Scientist: A glutamine sits on one of the target's strands, right after a pair of loop glutamates. That patch belongs to a bacterial lumazine-binding protein, and the binder is a nanobody, numbered sequentially rather than by an antibody scheme.

Target: MTDSEKEAVRKVIQNYIDGTYQGDAKLLRDCFHKNAVMNGYLEEQLLMGGPEPFFENIENNPSMAEGGAPYKGEIASIDVVGNVASVTLKETGFGGSMAFTDYFHLIKEAGQWKIISKTFTTE

Starting nanobody: QVQLQESGGGLVQAGGSLRLSCAVSGIPVSSAAPYWYRQAPGKQRELVAIIFRIGWLTYADSAKGRFTISRDNTKNTVYLQMDNLKPEDTAVYYCNARREGVEYWGQGTQVTVSS

Predicted complex (target, then binder):
């Protein structure tokens, strides 16, 4: 049912939020499809490509949790149609005070929801 | 006033290494996202590496695996370690920082890689 699929999609995005805060790159990699793209604006710089630089930076820096950052992720919307989904995430308190808007697209493949695209901007 | 001064360029043989420095004054380097750019003769300026304010790094494909950007907040300095240099890396290397919508550039340091 659509409600159970929405909760499955919500779980993937919650794992993204948790992995980002805790610095858990393994959890983050599991959220993303192997062919995923990640494009957007970080501190006014356009970044285009896949998510591996994001995972590497999570691995190579102290986690936000270790520093006690006031990071929060708020899922503003989830829309599921069949085996595809879109999610809008609002992140605040990133690295202390940065905010992001993230647009995710997900696909269900072999019974598992995975992020295939993240398009984002620093606010 | 924000000022950036590059140093560490020079002549090096292919396969060698250089470490560029960018001394920053007028702002804490931790409050900026310093960039390294380079410009070869007759070519457009190209991004080499960025270190973001949150400490995250991005490299151009041509630099990945060979160059390392870093920052020392106590010395207010940004570095570019360049290993396994090739003649194609010959360029003037520039340090950049942005503050309140204004870009500041250093004067550049020449890197020349001979075969």
């Amino acid at each position: 049912m659509t409600d159970s699929e929405k909760e499955a999609v919500r779980k993937v995005i919650q794992n993204y939020i948790d992995g980002t805060y805790q610095g858990d790159a393994k959890l983050l990699r599991d959220c993303f499809h192997k062919n995923a793209v990640m494009n957007g604006y970080l501190e006014e710089q356009l970044l285009m490509g896949g998510p591996e630089p994001f995972f590497e930076n999570i691995e190579n820096n102290p986690s936000m949790a270790e520093g006690g950052a006031p990071y929060k992720g708020e899922i503003a919307s989830i829309d599921v149609v069949g085996n595809v989904a879109s999610v809008t995430l609002k992140e605040t308190g990133f690295g202390g005070s940065m905010a992001f808007t993230d647009y995710f697209h997900l696909i269900k493949e072999a019974g598992q929801w995975k992020i295939i695209s993240k398009t984002f901007t620093t606010e | 006033q924000v000022q950036l001064q590059e140093s560490g360029g020079g002549l090096v043989q292919a396969g060698g290494s250089l470490r560029l420095s960018c001394a920053v004054s007028g702002i804490p380097v931790s409050s900026a996202a310093p960039y390294w750019y380079r410009q070869a003769p007759g070519k457009q300026r190209e991004l080499v590496a960025i270190i973001f304010r949150i400490g995250w790094l991005t490299y151009a494909d041509s630099a990945k695996g060979r160059f390392t950007i870093s920052r020392d907040n106590t010395k207010n300095t940004v570095y570019l370690q360049m290993d396994n240099l090739k003649p194609e890396d010959t360029a003037v290397y520039y340090c950049n920082a942005r503050r309140e919508g204004v870009e500041y550039w250093g004067q550049g340091t020449q890197v020349t890689v001979s075969s």

How do they meet?

Colleague: The structures, and every verdict on binding, are computed rather than measured. CDR2 makes most of the starting contacts. Its Phe52 lies against target Leu42, Glu43, Gln45 and Leu47, while its Trp56 rests on target Phe54, Asn57, Ile58 and Phe94.

Scientist: Say what G55I does to the interaction with the target.

Colleague: It is predicted to loosen it. Gly55 in CDR2 only grazes target Asn61, and the variant has no reliable pose. A branched side chain may crowd the loop or restrict its backbone. The starting design remains the running best.

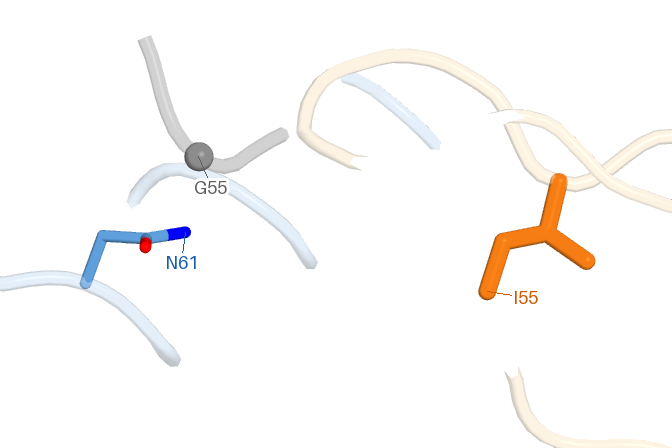
G55I near target Asn61, overlaid on the earlier pose, with the old residue gray, the new one orange and the target blue. These views use one predicted model apiece and draw its polar contacts as dashes; the discussion ignores those that don't recur across predictions.

Scientist: Claim: the Y35R/F52E/I54L variant and the running best bind about equally. True or false?

Colleague: False; predicted binding is worse, with no dependable pose. In CDR2, position 52 trades its ring for a negative charge beside target Glu43 and two leucines, plausibly a poor fit. But Ile54, against target Phe94 and Met98, changes too, as does CDR1's Tyr35 near target Gln45, so no single cause stands out.

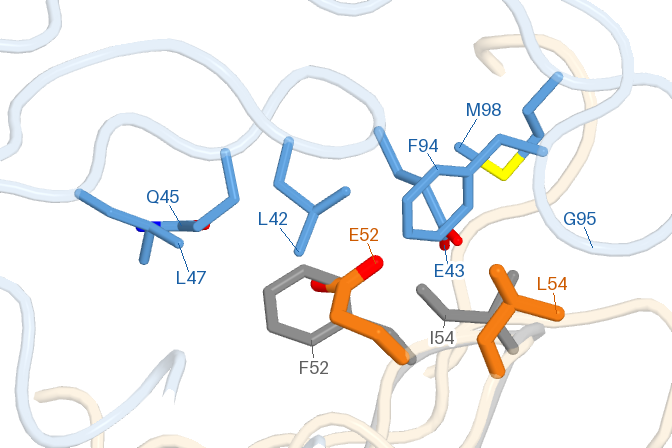
F52E and I54L overlaid on the earlier pose, near target Leu42, Glu43, Gln45, Leu47, Phe94 and Met98.

Scientist: Weaker or stronger: the binder with R53K/W56Y/T58I?

Colleague: Weaker in the prediction, and its placement is uncertain. In CDR2, Arg53 has a salt bridge to target Glu43, Trp56 covers a largely hydrophobic patch, and Thr58 brushes target Leu47. Lysine keeps the charge and tyrosine is still aromatic, but either might fit less well. The three effects cannot be separated.

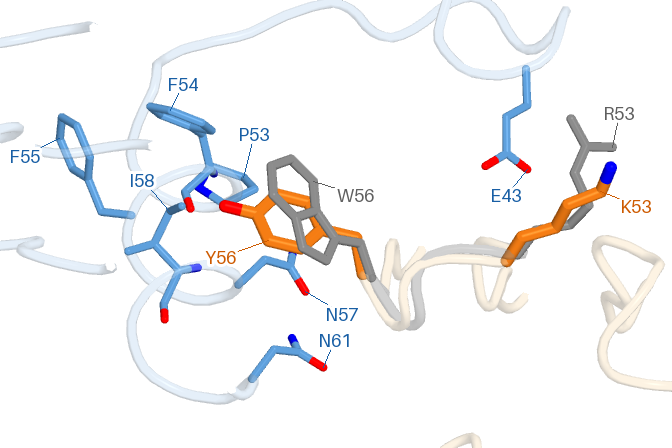
W56Y and R53K overlaid on the earlier pose, near target Glu43, Phe54, Asn57 and Ile58.

Scientist: What does R53F/R98M do to the interaction?

Colleague: The model has it loosening, without a trustworthy pose. Arg53 can no longer pair with target Glu43, and CDR3's Arg98 gives up its charge near target Glu44. Removing two positive charges beside an acidic loop is a likely cost.

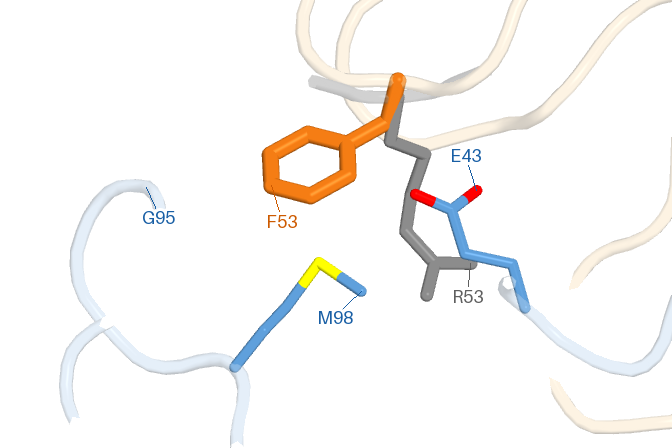
R53F overlaid on the earlier pose, near target Glu43, Gly95 and Met98.

Scientist: Claim: the A33L/L57T variant binds about as well as the running best. True or false?

Colleague: False; it is predicted to bind far better and becomes the running best. In CDR1, Ala33 just reaches target Glu43, whereas leucine lightly touches Glu43, Glu44 and Gln45. Binder position 57 keeps its backbone hydrogen bond to target Asn57, and Trp56 gains contact with target Asn61. The fit may be snugger, but neither substitution can claim the gain alone.

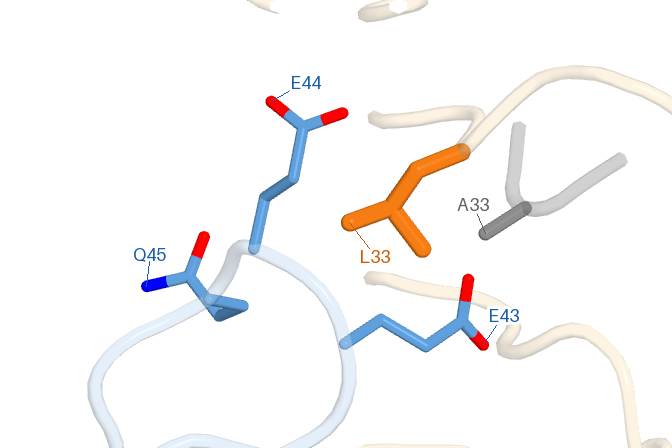
A33L beside target Glu43, Glu44 and Gln45.

Scientist: Weaker or stronger with E100D?

Colleague: Neither, by the prediction, so the running best stays. This CDR3 position keeps its backbone hydrogen bond to target Glu44. Aspartate brings a like charge close to that glutamate, while binder Leu33 settles against target Glu43. The effects may be small or may cancel.

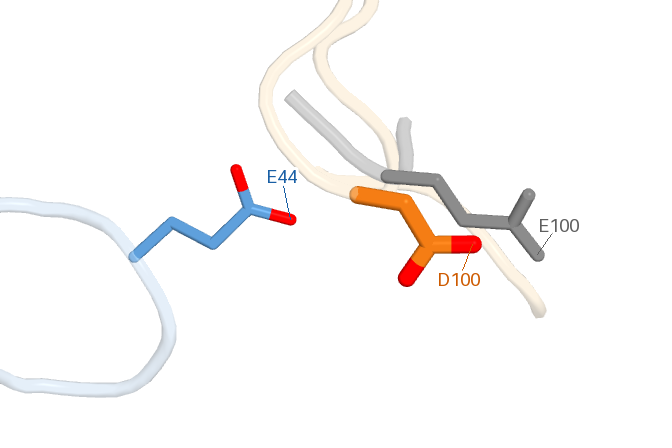
E100D beside target Glu44.

Scientist: Say what F52L does to the interaction.

Colleague: It is predicted to loosen it greatly. Of the ring's four target partners, leucine retains only Leu42, and the nanobody shifts. Binder Tyr37 and Leu47 now reach target Gln45, but Tyr35 loses its hydrogen bond there and Arg53 loses its backbone bond to target Glu43. The broad ring seems to hold the original pose in place.

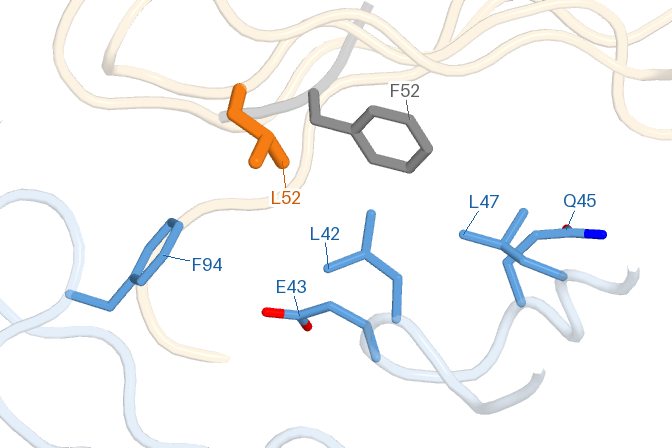
F52L among target Leu42, Glu43, Gln45, Leu47 and Phe94.

Scientist: Claim: the T58I variant and the running best bind about equally. True or false?

Colleague: False; computed binding improves, and this is the new running best. Threonine hardly reaches target Leu47, but isoleucine nestles against both Leu47 and Pro53. A hydrocarbon side chain probably suits that nonpolar surface better than a hydroxyl, even though Trp56 loses touch with target Asn61. So this substitution helps here, although the earlier triple containing it fares worse.

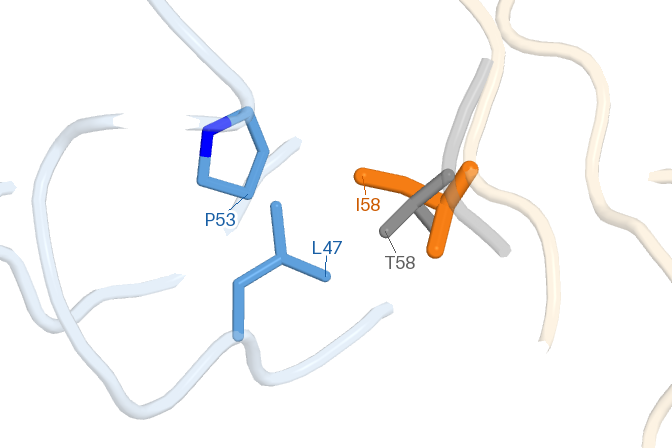
T58I beside target Leu47 and Pro53.

Scientist: Weaker or stronger: the binder with L33H/W56Q/T57E?

Colleague: Much weaker in the model, with no convincing pose. Before the change, Leu33 leans on target Gln45 and Thr57 bonds through its backbone to target Asn57. Glutamine at 56 would cover target Phe54, Ile58 and Phe94 poorly compared with tryptophan, but it is only one of three suspects.

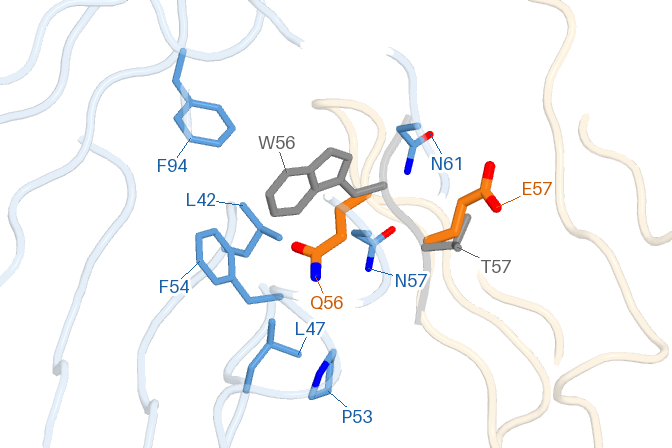
W56Q and T57E overlaid on the earlier pose, near target Phe54, Asn57 and Phe94.

Scientist: What does F52L/G101H do to the interaction?

Colleague: Nothing notable; the predicted interaction holds, and the running best is unchanged. Leu52 again keeps only target Leu42, and the pose shifts. In CDR3, Gly101's backbone bond to target Glu44 gives way to a faint histidine contact with Glu43. Binder Leu33 gains target Leu42, while Tyr37 and Leu47 replace Tyr35 and Ile50 at target Gln45. His101 or the inherited Ile58 may compensate for the missing ring, but the contacts don't say which.

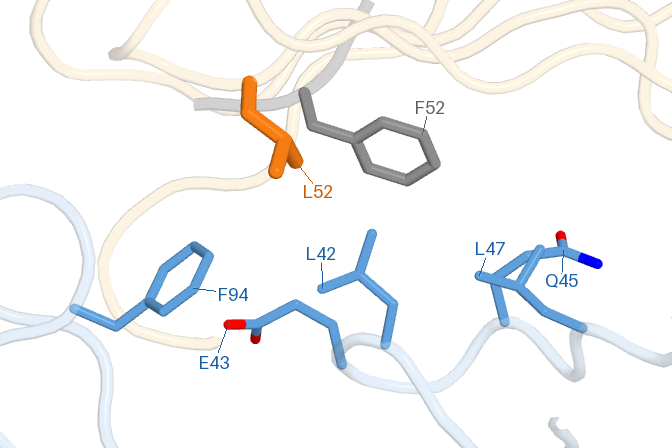
F52L with target Leu42, Glu43, Gln45, Leu47 and Phe94.

Scientist: Claim: the Y35Q/I54Y variant matches the running best. True or false?

Colleague: False; it is expected to bind worse. Gln35 keeps the hydrogen bond to target Gln45 but lacks the ring's packing. Tyr54 still meets target Phe94 and Met98, and Arg53 gains a salt bridge to target Glu43. The lost packing may matter, or tyrosine may be too bulky at 54.

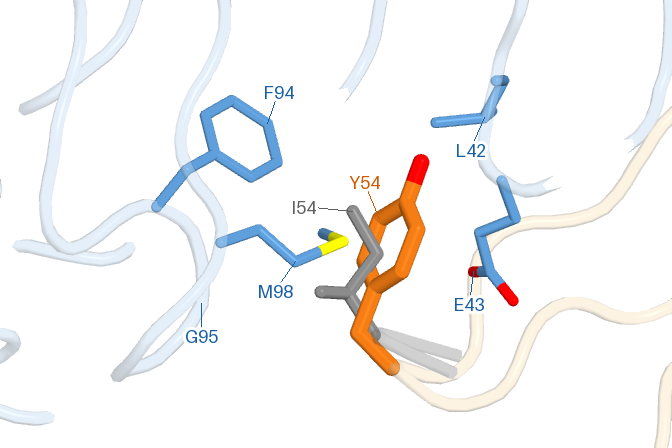
I54Y near target Leu42, Glu43, Phe94 and Met98.

Scientist: Weaker or stronger with A32L?

Colleague: Neither, as modelled, and it is not kept. This CDR1 position makes no lasting target contact with either side chain, so the extra bulk probably has nothing to grip. Binder Leu33 and Arg53 gain contacts with target Glu43, while Arg98 loses packing against Glu44.

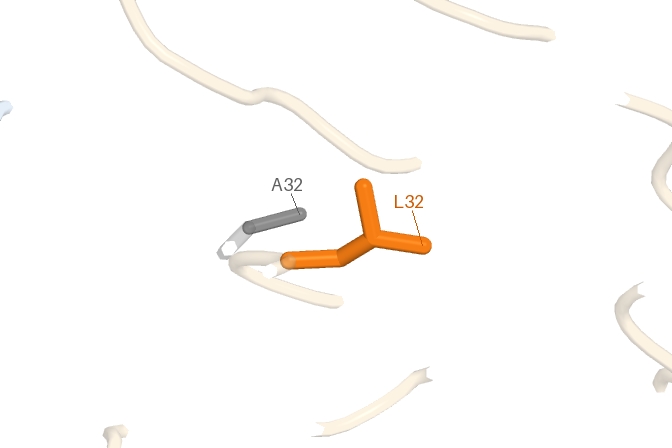
A32L, with no target residue close enough to draw.

Scientist: Say what I50M/I54L does to the interaction.

Colleague: It loosens sharply in the prediction, leaving the pose unresolved. In CDR2, Ile50 rests on target Gln45 and Ile54 on target Phe94 and Met98. Both replacements are hydrophobic, so isoleucine's branched shape may matter at one position or both.

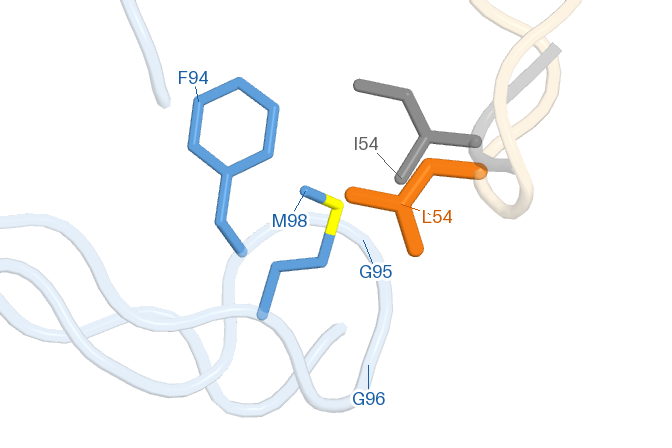
I54L near target Phe94, Gly95, Gly96 and Met98.

Scientist: Claim: the L33H variant and the running best bind about equally. True or false?

Colleague: False; predicted binding is far worse. Leucine's packing on target Gln45 is replaced by contact with Glu43, including a hydrogen bond to its backbone. Meanwhile binder Arg98 and Glu100 lose their contacts with target Glu44. The new bond apparently cannot repay those losses.

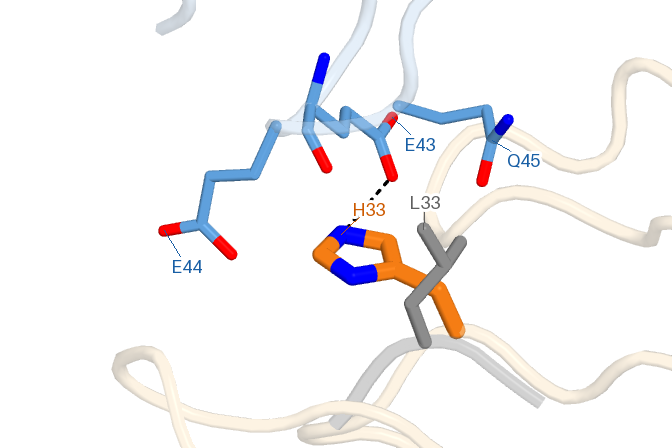
L33H beside target Glu43, Glu44 and Gln45.

Scientist: Weaker or stronger: the binder with L33H/R53K/G101D?

Colleague: Far weaker, the model says. His33 hydrogen-bonds to both the backbone and side chain of target Glu43, and Lys53 preserves its own backbone bond there. But Asp101 replaces glycine's bond to target Glu44 with a nearby like charge, and Arg98 and Glu100 again lose their hold. Since L33H alone does comparable harm, the other substitutions need not be responsible.

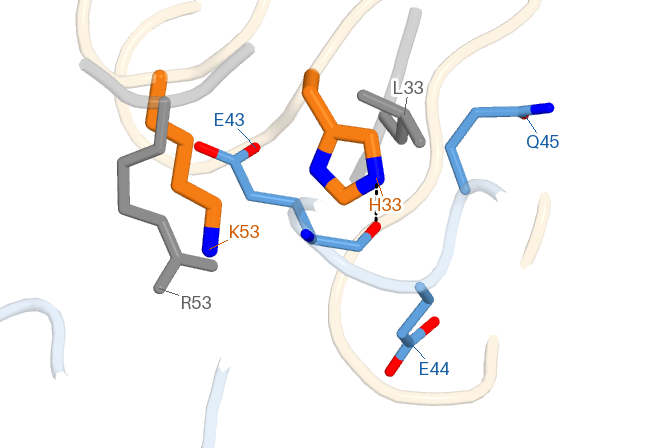
L33H and R53K near target Glu43, Glu44 and Gln45.

Scientist: What does P34N/E100D/G101P do to the interaction?

Colleague: It is predicted to tighten it, making this the running best. Position 34 in CDR1 has no steady target contact before or after. Asp100 now lies against target Glu44, but positions 100 and 101 both lose their backbone bonds to it. Binder Leu33 and Arg53 gain packing on target Glu43, Arg53 adding a salt bridge, while Ile54 leaves target Phe94. E100D alone is neutral on an earlier design, so moving the proline may reshape the loops helpfully. The contacts don't settle it.

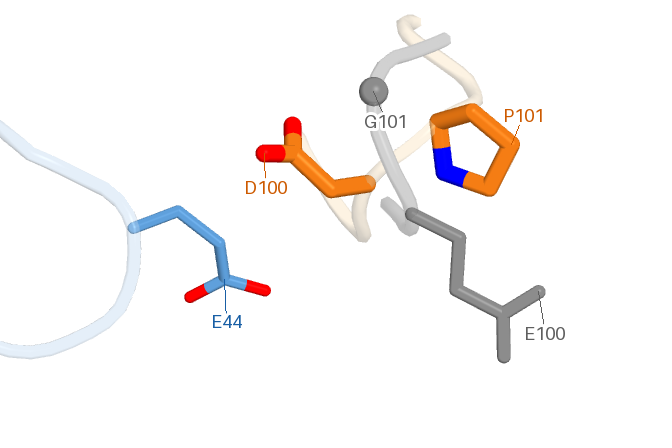
E100D and G101P near target Glu44.

Scientist: Claim: the I50H/G55N/D100R variant binds about as well as the running best. True or false?

Colleague: False; computed binding is far worse. Arg100 still lies against target Glu44, now with opposite charge, and Asn55 grazes target Asn61 as glycine does. But His50 scarcely reaches target Gln45, binder Leu33 loses that same partner, binder Ile58 leaves target Leu47, and Arg98 loses its bond to Glu44's backbone. Poorer packing along the strand is a plausible cause, though no one substitution is isolated.

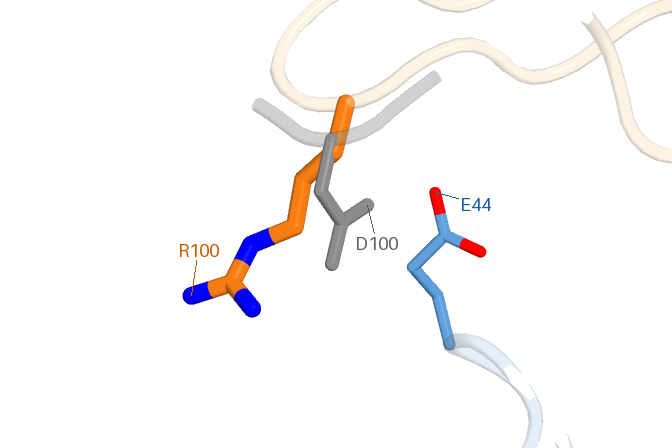
D100R beside target Glu44.

Scientist: Which design comes out best overall?

Colleague: The one carrying A33L/P34N/L57T/T58I/E100D/G101P. It is predicted to bind far better than the start, with a confidently modelled interface that includes a salt bridge from framework Lys64 to target Glu56.

Final nanobody: QVQLQESGGGLVQAGGSLRLSCAVSGIPVSSALNYWYRQAPGKQRELVAIIFRIGWTIYADSAKGRFTISRDNTKNTVYLQMDNLKPEDTAVYYCNARRDPVEYWGQGTQVTVSS

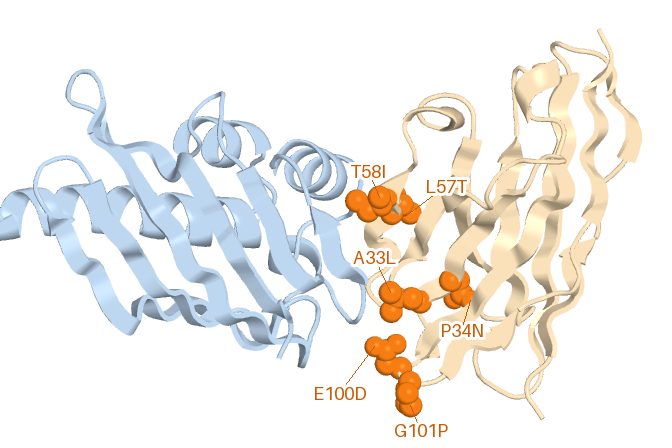
The final complex, with the target pale blue, the nanobody pale orange and the side chains that differ from the start as orange spheres.

Scientist: So what does this target want from a binder?

Colleague: The predictions favor close packing around target Gln45, supplied by binder Leu33, Tyr35, Ile50 and Phe52. They clearly favor a hydrophobic isoleucine at binder position 58, against target Leu47 and Pro53. Trp56 covers the target's aromatic patch, Ile54 meets target Met98, and positive Arg53 and Arg98 engage the acidic Glu43 and Glu44 loop, although those binder residues only ever change in combinations.

The predictions argue against histidine at 33 and isoleucine in place of Gly55. Shrinking Phe52 is risky, since it moves the pose and is tolerated in only one setting. Above all, they discourage trading well-fitted packing for an extra hydrogen bond or a complementary charge.